# Mutating a minibinder against FliW

The target is the Bacillus flagellar assembly protein FliW: MMKLVTKYHGKIEIEQSEVIHFPKGIPAFEEEQEFILLQLTDEKIYYILQSVKTPDLGFVVTDPFLFFKDYDFQLDESTVKALDLKSPTDVKILTIVSVRDPFSNSTANLQAPIVINANKNRAKQVVLNVENYHTKHRLFNEIPVGSEG

The starting minibinder: SDEEEEEALYNALIKLMAAFVAFIREVLETGRSARKEVTLPGVSEETVREFARDLERQLRYYLGDLGDITVTVSERDGSWVITMEFVPRRRQ

This is the structural model for those sequences.
């Protein structure tokens, strides 16, 4: 058991086996190599990807396939090799959510998914070169204010 | 403090996002009446009522053609609570 201090979950105990290793860190946070997924609500839709080392550093993440049915990309060979991915069942995809006020303005970063080898707990944030994927895709539809049916 | 207020607001937005998605999924999957509550500790009444109005607009957008949406705000044990309800519309 490891003890962690976190901004939003306080002091917690985790198993060493729950730690997800980012060998190259995350872009702009290359020194942060160990994270854990913490559940935010009982609905299991949003999580915090929490730095083990840095209590104030965490990213709200979600499964993009819950929101974007056509989201699709191929992993390059360097990523497959770096994460030691052997089969499709190894792969878990998460995207970082920018939480906004109101919540209906919240967005997901589809340009740079986090790719996780779920069996080995190794991960990498991959920047995609796909024309239609940007850093801010709305999770919810825009609704004009004052537009009542 | 300002830090505590920001944390409460941030947590409230995440809770609302999660509850909203789960509620929509439940209604679309079952087609039946549904009810869900979200408790927002540390958030002012004014802010909770603003969140409830946004939630109601979003729920009516996604579910309004299927039935009636009610979003209410109440107080329980010192915290504000948003309740969302869906009732299927009777067919003609």
């Amino acid at each position: 058991m490891m003890k962690l201090v976190t901004k939003y979950h306080g002091k917690i105990e985790i198993e060493q086996s729950e730690v997800i290793h980012f060998p190259k860190g995350i872009p702009a946070f290359e020194e942060e190599q160990e994270f854990i997924l913490l559940q935010l609500t009982d609905e299991k839709i949003y999580y915090i990807l929490q730095s083990v080392k840095t209590p104030d550093l965490g990213f709200v993440v979600t499964d993009p396939f819950l929101f974007f049915k056509d989201y699709d990309f191929q992993l390059d060979e360097s990523t497959v090799k770096a994460l030691d991915l052997k089969s499709p069942t190894d792969v878990k995809i998460l995207t970082i959510v920018s939480v906004r006020d109101p919540f209906s303005n919240s967005t997901a970063n589809l340009q740079a998914p986090i790719v996780i080898n779920a069996n080995k707990n190794r991960a990498k944030q991959v920047v995609l070169n796909v024309e239609n994927y940007h850093t801010k895709h709305r999770l919810f539809n825009e609704i004009p204010v004052g537009s009542e049916g | 403090s300002d830090e505590e207020e920001e944390e409460a607001l941030y947590n409230a937005l995440i809770k609302l996002m999660a509850a909203f998605v789960a509620f929509i999924r439940e209604v679309l999957e079952t087609g039946r009446s549904a009810r869900k509550e979200v408790t927002l500790p540390g958030v002012s009444e004014e802010t909770v009522r603003e969140f409830a109005r946004d939630l109601e607009r979003q729920l009516r957008y996604y579910l309004g053609d299927l039935g009636d949406i009610t979003v209410t705000v109440s107080e329980r044990d010192g915290s504000w609570v948003i309740t969302m309800e869906f009732v299927p519309r009777r067919r003609q």

All structures and binding effects described here are computed, not measured.

## I14V/L55I

This design's affinity for FliW is estimated to be far lower than that of its parent, the starting sequence. In the binder's first helix, I14 reaches target L40, V60 and V99, while the shorter valine reaches only L40. In the second helix, I55 keeps the leucine's contact with target F103. Thinner hydrophobic packing is a plausible cause, and the parent stays.

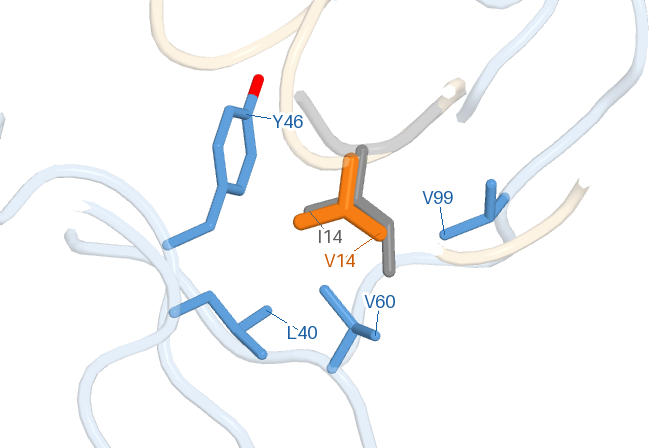
I14V near target L40, V60 and V99, with the old side chain gray, the new one orange and target residues blue. These views use one predicted model apiece and draw its polar contacts as dashes; the text counts only contacts that most of the models share.

## L13E/R57Q

Computed binding is much weaker with L13E/R57Q. Binder L13 lies against a target loop, from V99 to F103. Glutamate hydrogen-bonds to the F103 backbone but loses V99 and brings a negative charge close to D101. That repulsion may outweigh the new hydrogen bonds, including one from binder Q57 to target E148. Neither mutation is kept.

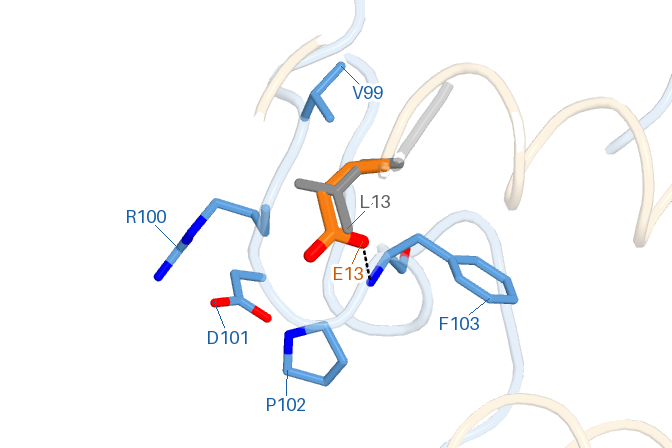
L13E beside target residues V99 to F103.

## Y10F/L28R

When Y10F/L28R is introduced, predicted binding improves, and this design becomes the parent. Without its hydroxyl, the binder's ring at 10 still sits on target Y8 and V60, though it leaves V99. Position 28 has no lasting contact either way. Elsewhere, binder M17 gains a backbone hydrogen bond to target Y46 and contact with S106. The helix may seat better, but neither mutation can be credited alone.

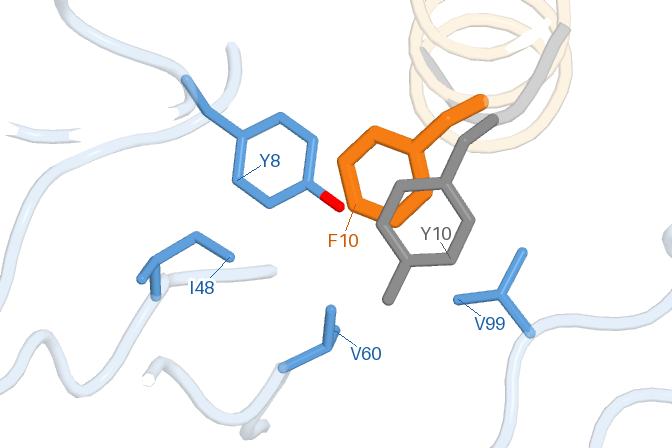
Y10F with target Y8, I48, V60 and V99.

## E3D/R25F

With E3D/R25F, the modelled association seems to hold. Binder position 3 stays off the interface, while F25 rests on target L66, which arginine only grazed. This hydrophobic pairing brings no clear benefit, perhaps because M17 loses its newly gained contacts. The parent is unchanged.

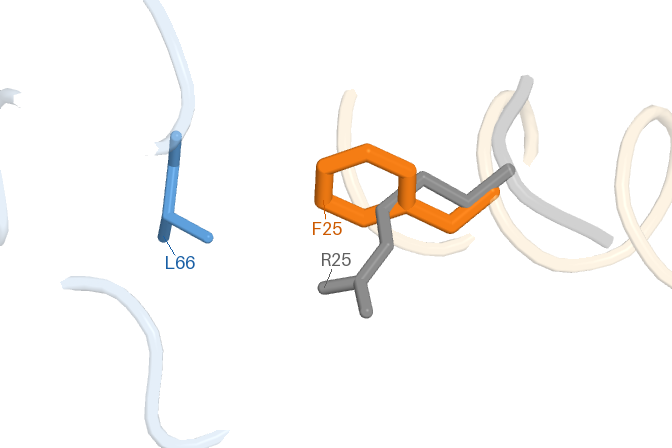
R25F next to target L66.

## F10Y/M17I

Estimated affinity for F10Y/M17I falls far below the parent's, so the pair is dropped. No reliable pose emerges. In the parent, binder M17 nestles among target Y46, V99, F103, S106 and F140. Tyrosine at 10 was compatible with the starting complex, so suspicion falls on isoleucine, whose branched shape may not fit where flexible methionine does.

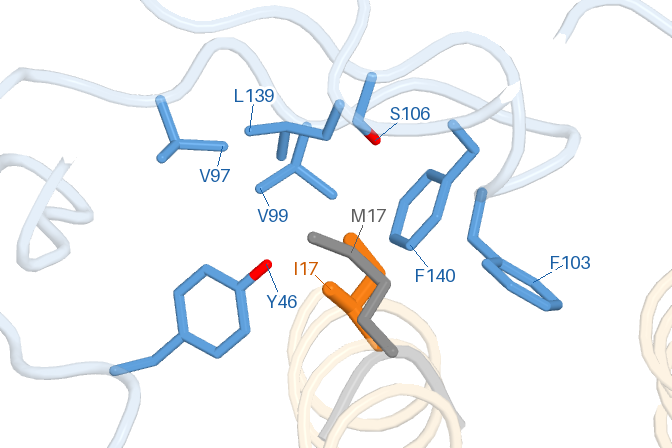
M17I among target Y46, V99, F103 and F140.

## A18I/F20I

The calculation gives weaker binding for A18I/F20I, and the parent stands. Binder I18 touches target T41, E43 and Y46, as alanine did, and I20 still meets F103 and F140. The salt bridge from binder K36 to target E43 disappears, however. Extra bulk at 18 might disturb that loop, though the contacts don't settle it.

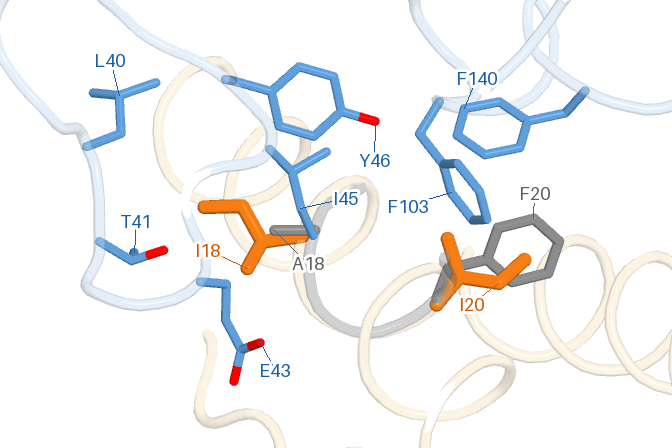
A18I and F20I with target T41, E43, Y46, F103 and F140.

## E7R/A18E

Introducing E7R/A18E makes predicted binding decline. Binder R7 hydrogen-bonds to the backbone of target K7, which glutamate scarcely reached. Binder E18 bonds to target T41 and the backbone of I45 and Y46, while M17 loses its own bond to Y46. Confining a carboxylate near target E43 may cost more than these bonds repay. Both mutations are discarded.

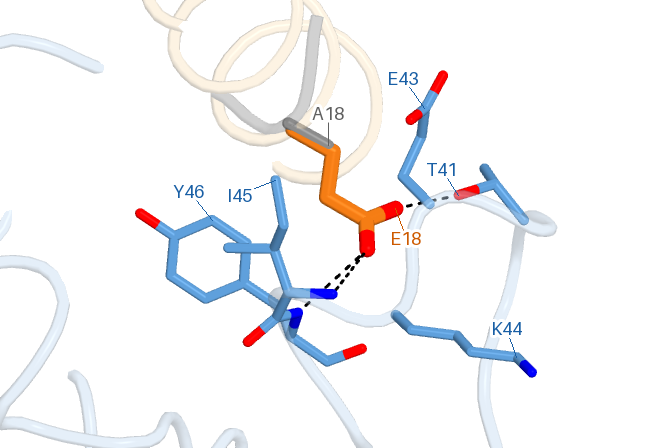
A18E beside target T41, E43, I45 and Y46.

## K36R/F51L

With K36R/F51L, binding looks about the same in the model, so the parent remains. On the binder's first strand, arginine preserves lysine's salt bridge to target E43. In the second helix, L51 hardly reaches target D101, where phenylalanine made contact. A greasy ring against an acid may have offered little to lose.

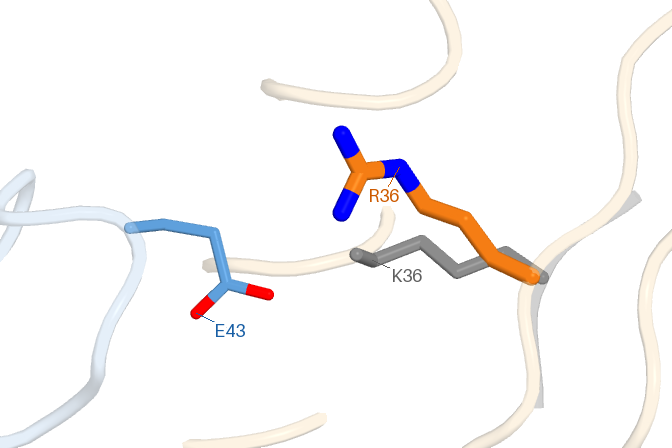
K36R with target E43.

## M17Y/V21I

The M17Y/V21I design's expected affinity is much lower than the parent's, and it is set aside. It has no dependable pose to inspect. A rigid tyrosine may overfill methionine's site, while isoleucine adds bulk where binder V21 already meets target I45, F67 and F140.

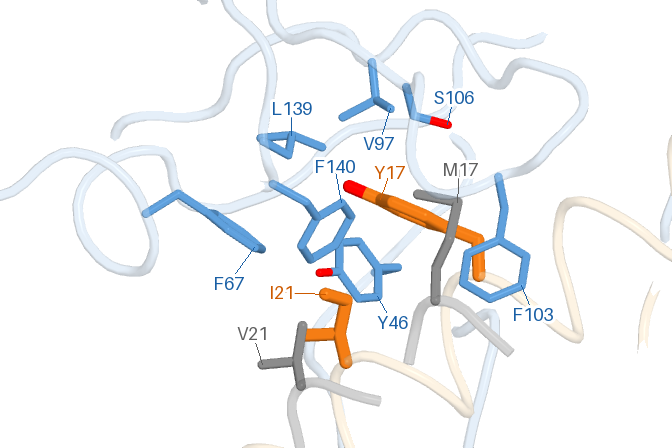
M17Y and V21I near target Y46, F67, F103 and F140.

## F10Y/F20A

Computed binding is essentially unaltered by F10Y/F20A, and the parent is retained. Binder Y10 regains target V99, while A20 keeps F103 but loses F140. Unless the effects cancel, neither the hydroxyl at 10 nor the ring at 20 matters greatly. This also strengthens the case against M17I in the earlier pairing with F10Y.

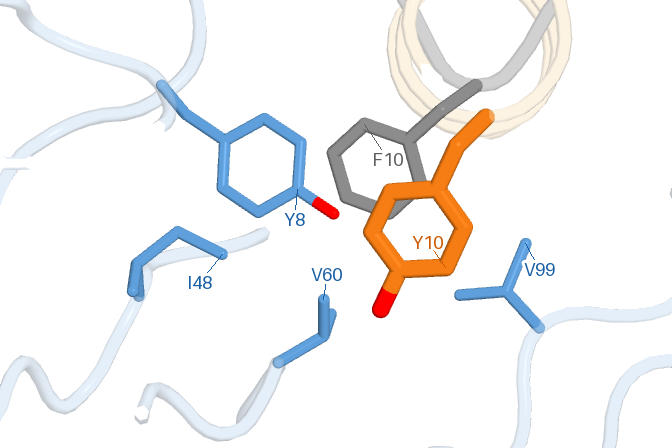
F10Y with target Y8, I48, V60 and V99.

## L13D/V21M

When L13D/V21M enters the parent, predicted binding drops sharply, and neither mutation is adopted. Like glutamate before it, aspartate at binder position 13 bonds to the target's F103 backbone, loses V99 and approaches the like-charged D101. Binder M21 also gives up target F140. The recurring pattern suggests that an acid is a poor substitute for L13.

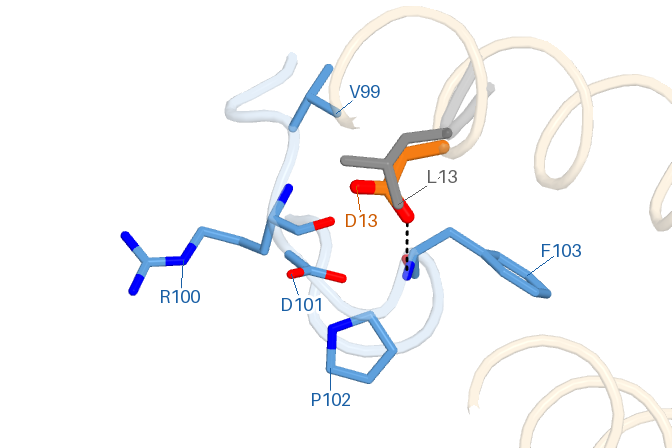
L13D beside target residues V99 to F103.

## L16K/A18V

With L16K/A18V, the modelled association seems to deteriorate badly, leaving the parent in place. No trustworthy pose is available. Lysine puts a charge where binder L16 covered target F103, and valine may crowd the space by target T41, E43 and Y46. Either could be responsible.

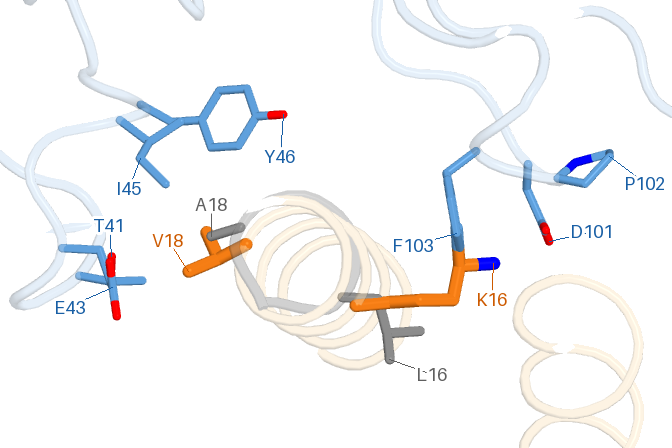
L16K and A18V with target T41, E43, Y46 and F103.

## F20L/Y62F

Affinity for F20L/Y62F is estimated to exceed the parent's, and both mutations carry forward. Binder L20 maintains contact with target F103 and F140. In the second helix, Y62 hydrogen-bonded to the target's N141 backbone, whereas F62 lies along the loop from F140 to I143. Broader packing may be worth more than that bond, although the two mutations are not separated.

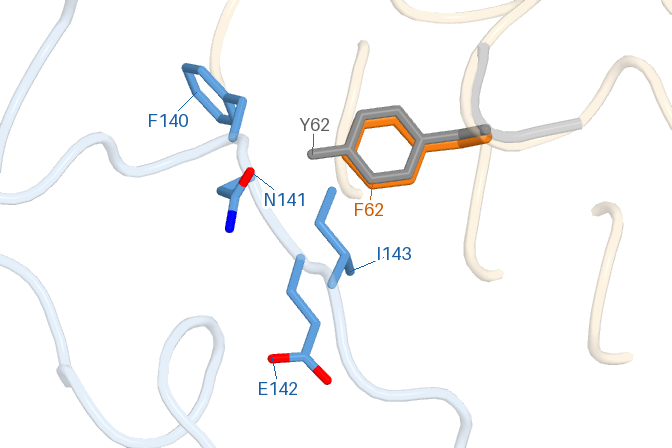
Y62F along target residues F140 to I143.

## A18N/R25F

The prediction for A18N/R25F is much weaker binding, so the parent stays. Binder N18 hydrogen-bonds to the backbone of target I45 and Y46, and F25 touches I45 and L66. Meanwhile, binder M17 loses its bond to Y46, and L13 slips off target R100 and D101. Since R25F was tolerated in an earlier pair, enlarging A18 is the likelier problem.

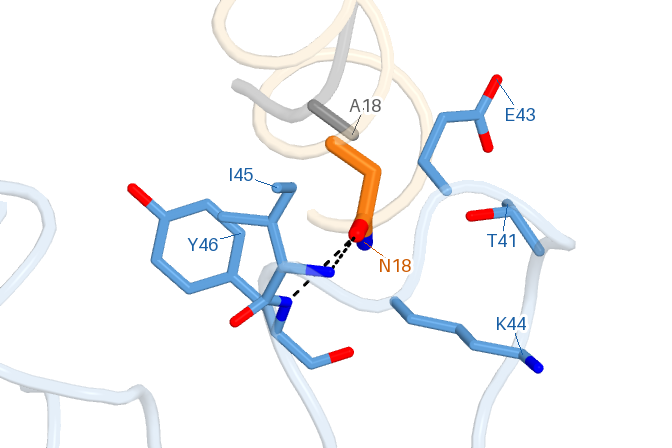
A18N beside target T41, E43, I45 and Y46.

## E7K/L20N

Adding E7K/L20N lowers predicted binding, and the pair is not kept. The binder's new lysine reaches target Y8 and bonds to the backbone of target K7. Binder N20 retains target F103 but loses F140. Alanine lost that contact too without a net penalty, so the cost may instead come from a polar amide against a ring, or from adjacent lysines repelling.

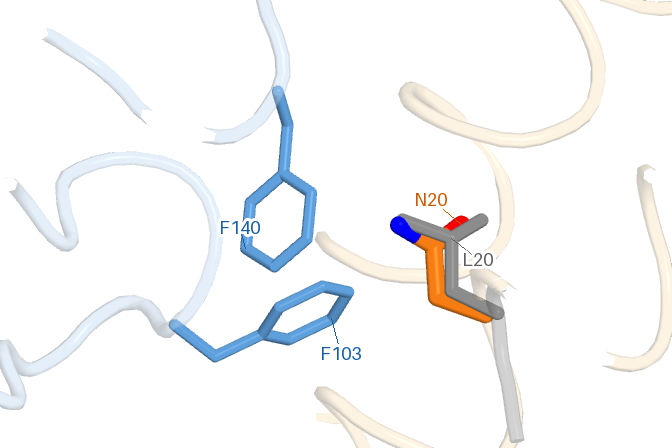
L20N with target F103 and F140.

## M17F/F62L

With M17F/F62L, the computed association appears far poorer, and the parent is unchanged. The pose is too uncertain to assign contacts. Leucine may cover less of the target's F140 to I143 loop, but this result also follows a pattern: every design replacing binder M17 has lacked a convincing pose.

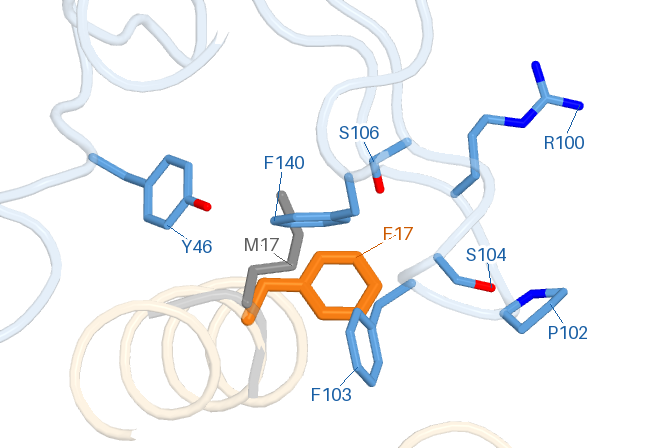
M17F, laid onto the parent's pose, near target Y46, F103, S106 and F140.

## I24V/F51N

The I24V/F51N design's estimated affinity is higher than the parent's, and it takes over. Binder I24 only brushed target I143, and valine makes no persistent contact. Where binder F51 simply leaned on target D101, asparagine hydrogen-bonds to that acid and to the F103 backbone, while touching P102 and F103. A neutral amide plausibly suits these polar groups better, though I24V may contribute.

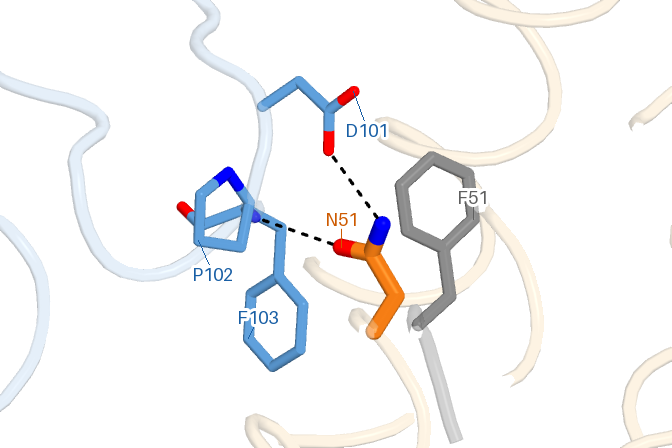
F51N with target D101, P102 and F103.

## The resulting binder

The best design carries Y10F/F20L/I24V/L28R/F51N/Y62F: SDEEEEEALFNALIKLMAALVAFVREVRETGRSARKEVTLPGVSEETVRENARDLERQLRYFLGDLGDITVTVSERDGSWVITMEFVPRRRQ

It is predicted to bind far better than the starting design, with a confidently modelled interface.

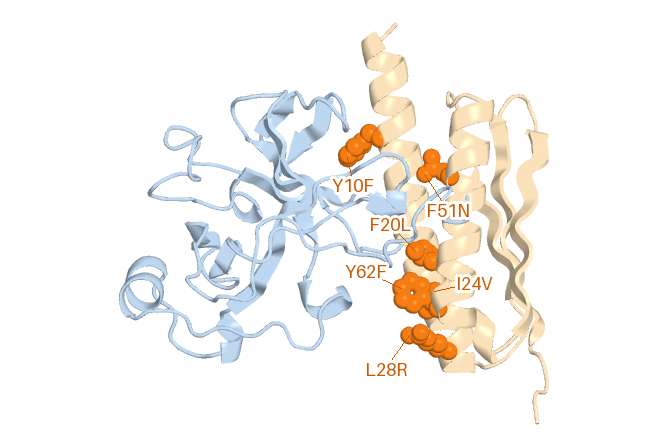
The final complex, with FliW pale blue, the binder pale orange and side chains that differ from the start as orange spheres.

## What FliW wants from a binder

The predictions favor a hydrophobic face on the binder's first helix. That means an aromatic residue at 10 against target Y8 and V60, isoleucine at 14 against L40, and leucines at 13, 16 and 20 around F103. Flexible methionine appears best at 17, between target Y46, F103 and F140, with little alanine at 18 and valine at 21.

Around this core, they favor a positive charge at binder position 36 for target E43 and asparagine at 51 for D101. Binder D54 and Q58 add hydrogen bonds to target S104 and the N141 backbone. Phenylalanine at 62 arrives in an improved design, though its packing is not a firm feature of the final interface.

The predictions disfavor acids at 13, branched or aromatic replacements at 17, and larger residues at 18, even ones that add hydrogen bonds. Because mutations come in pairs, these recurring patterns are better guides than any single result.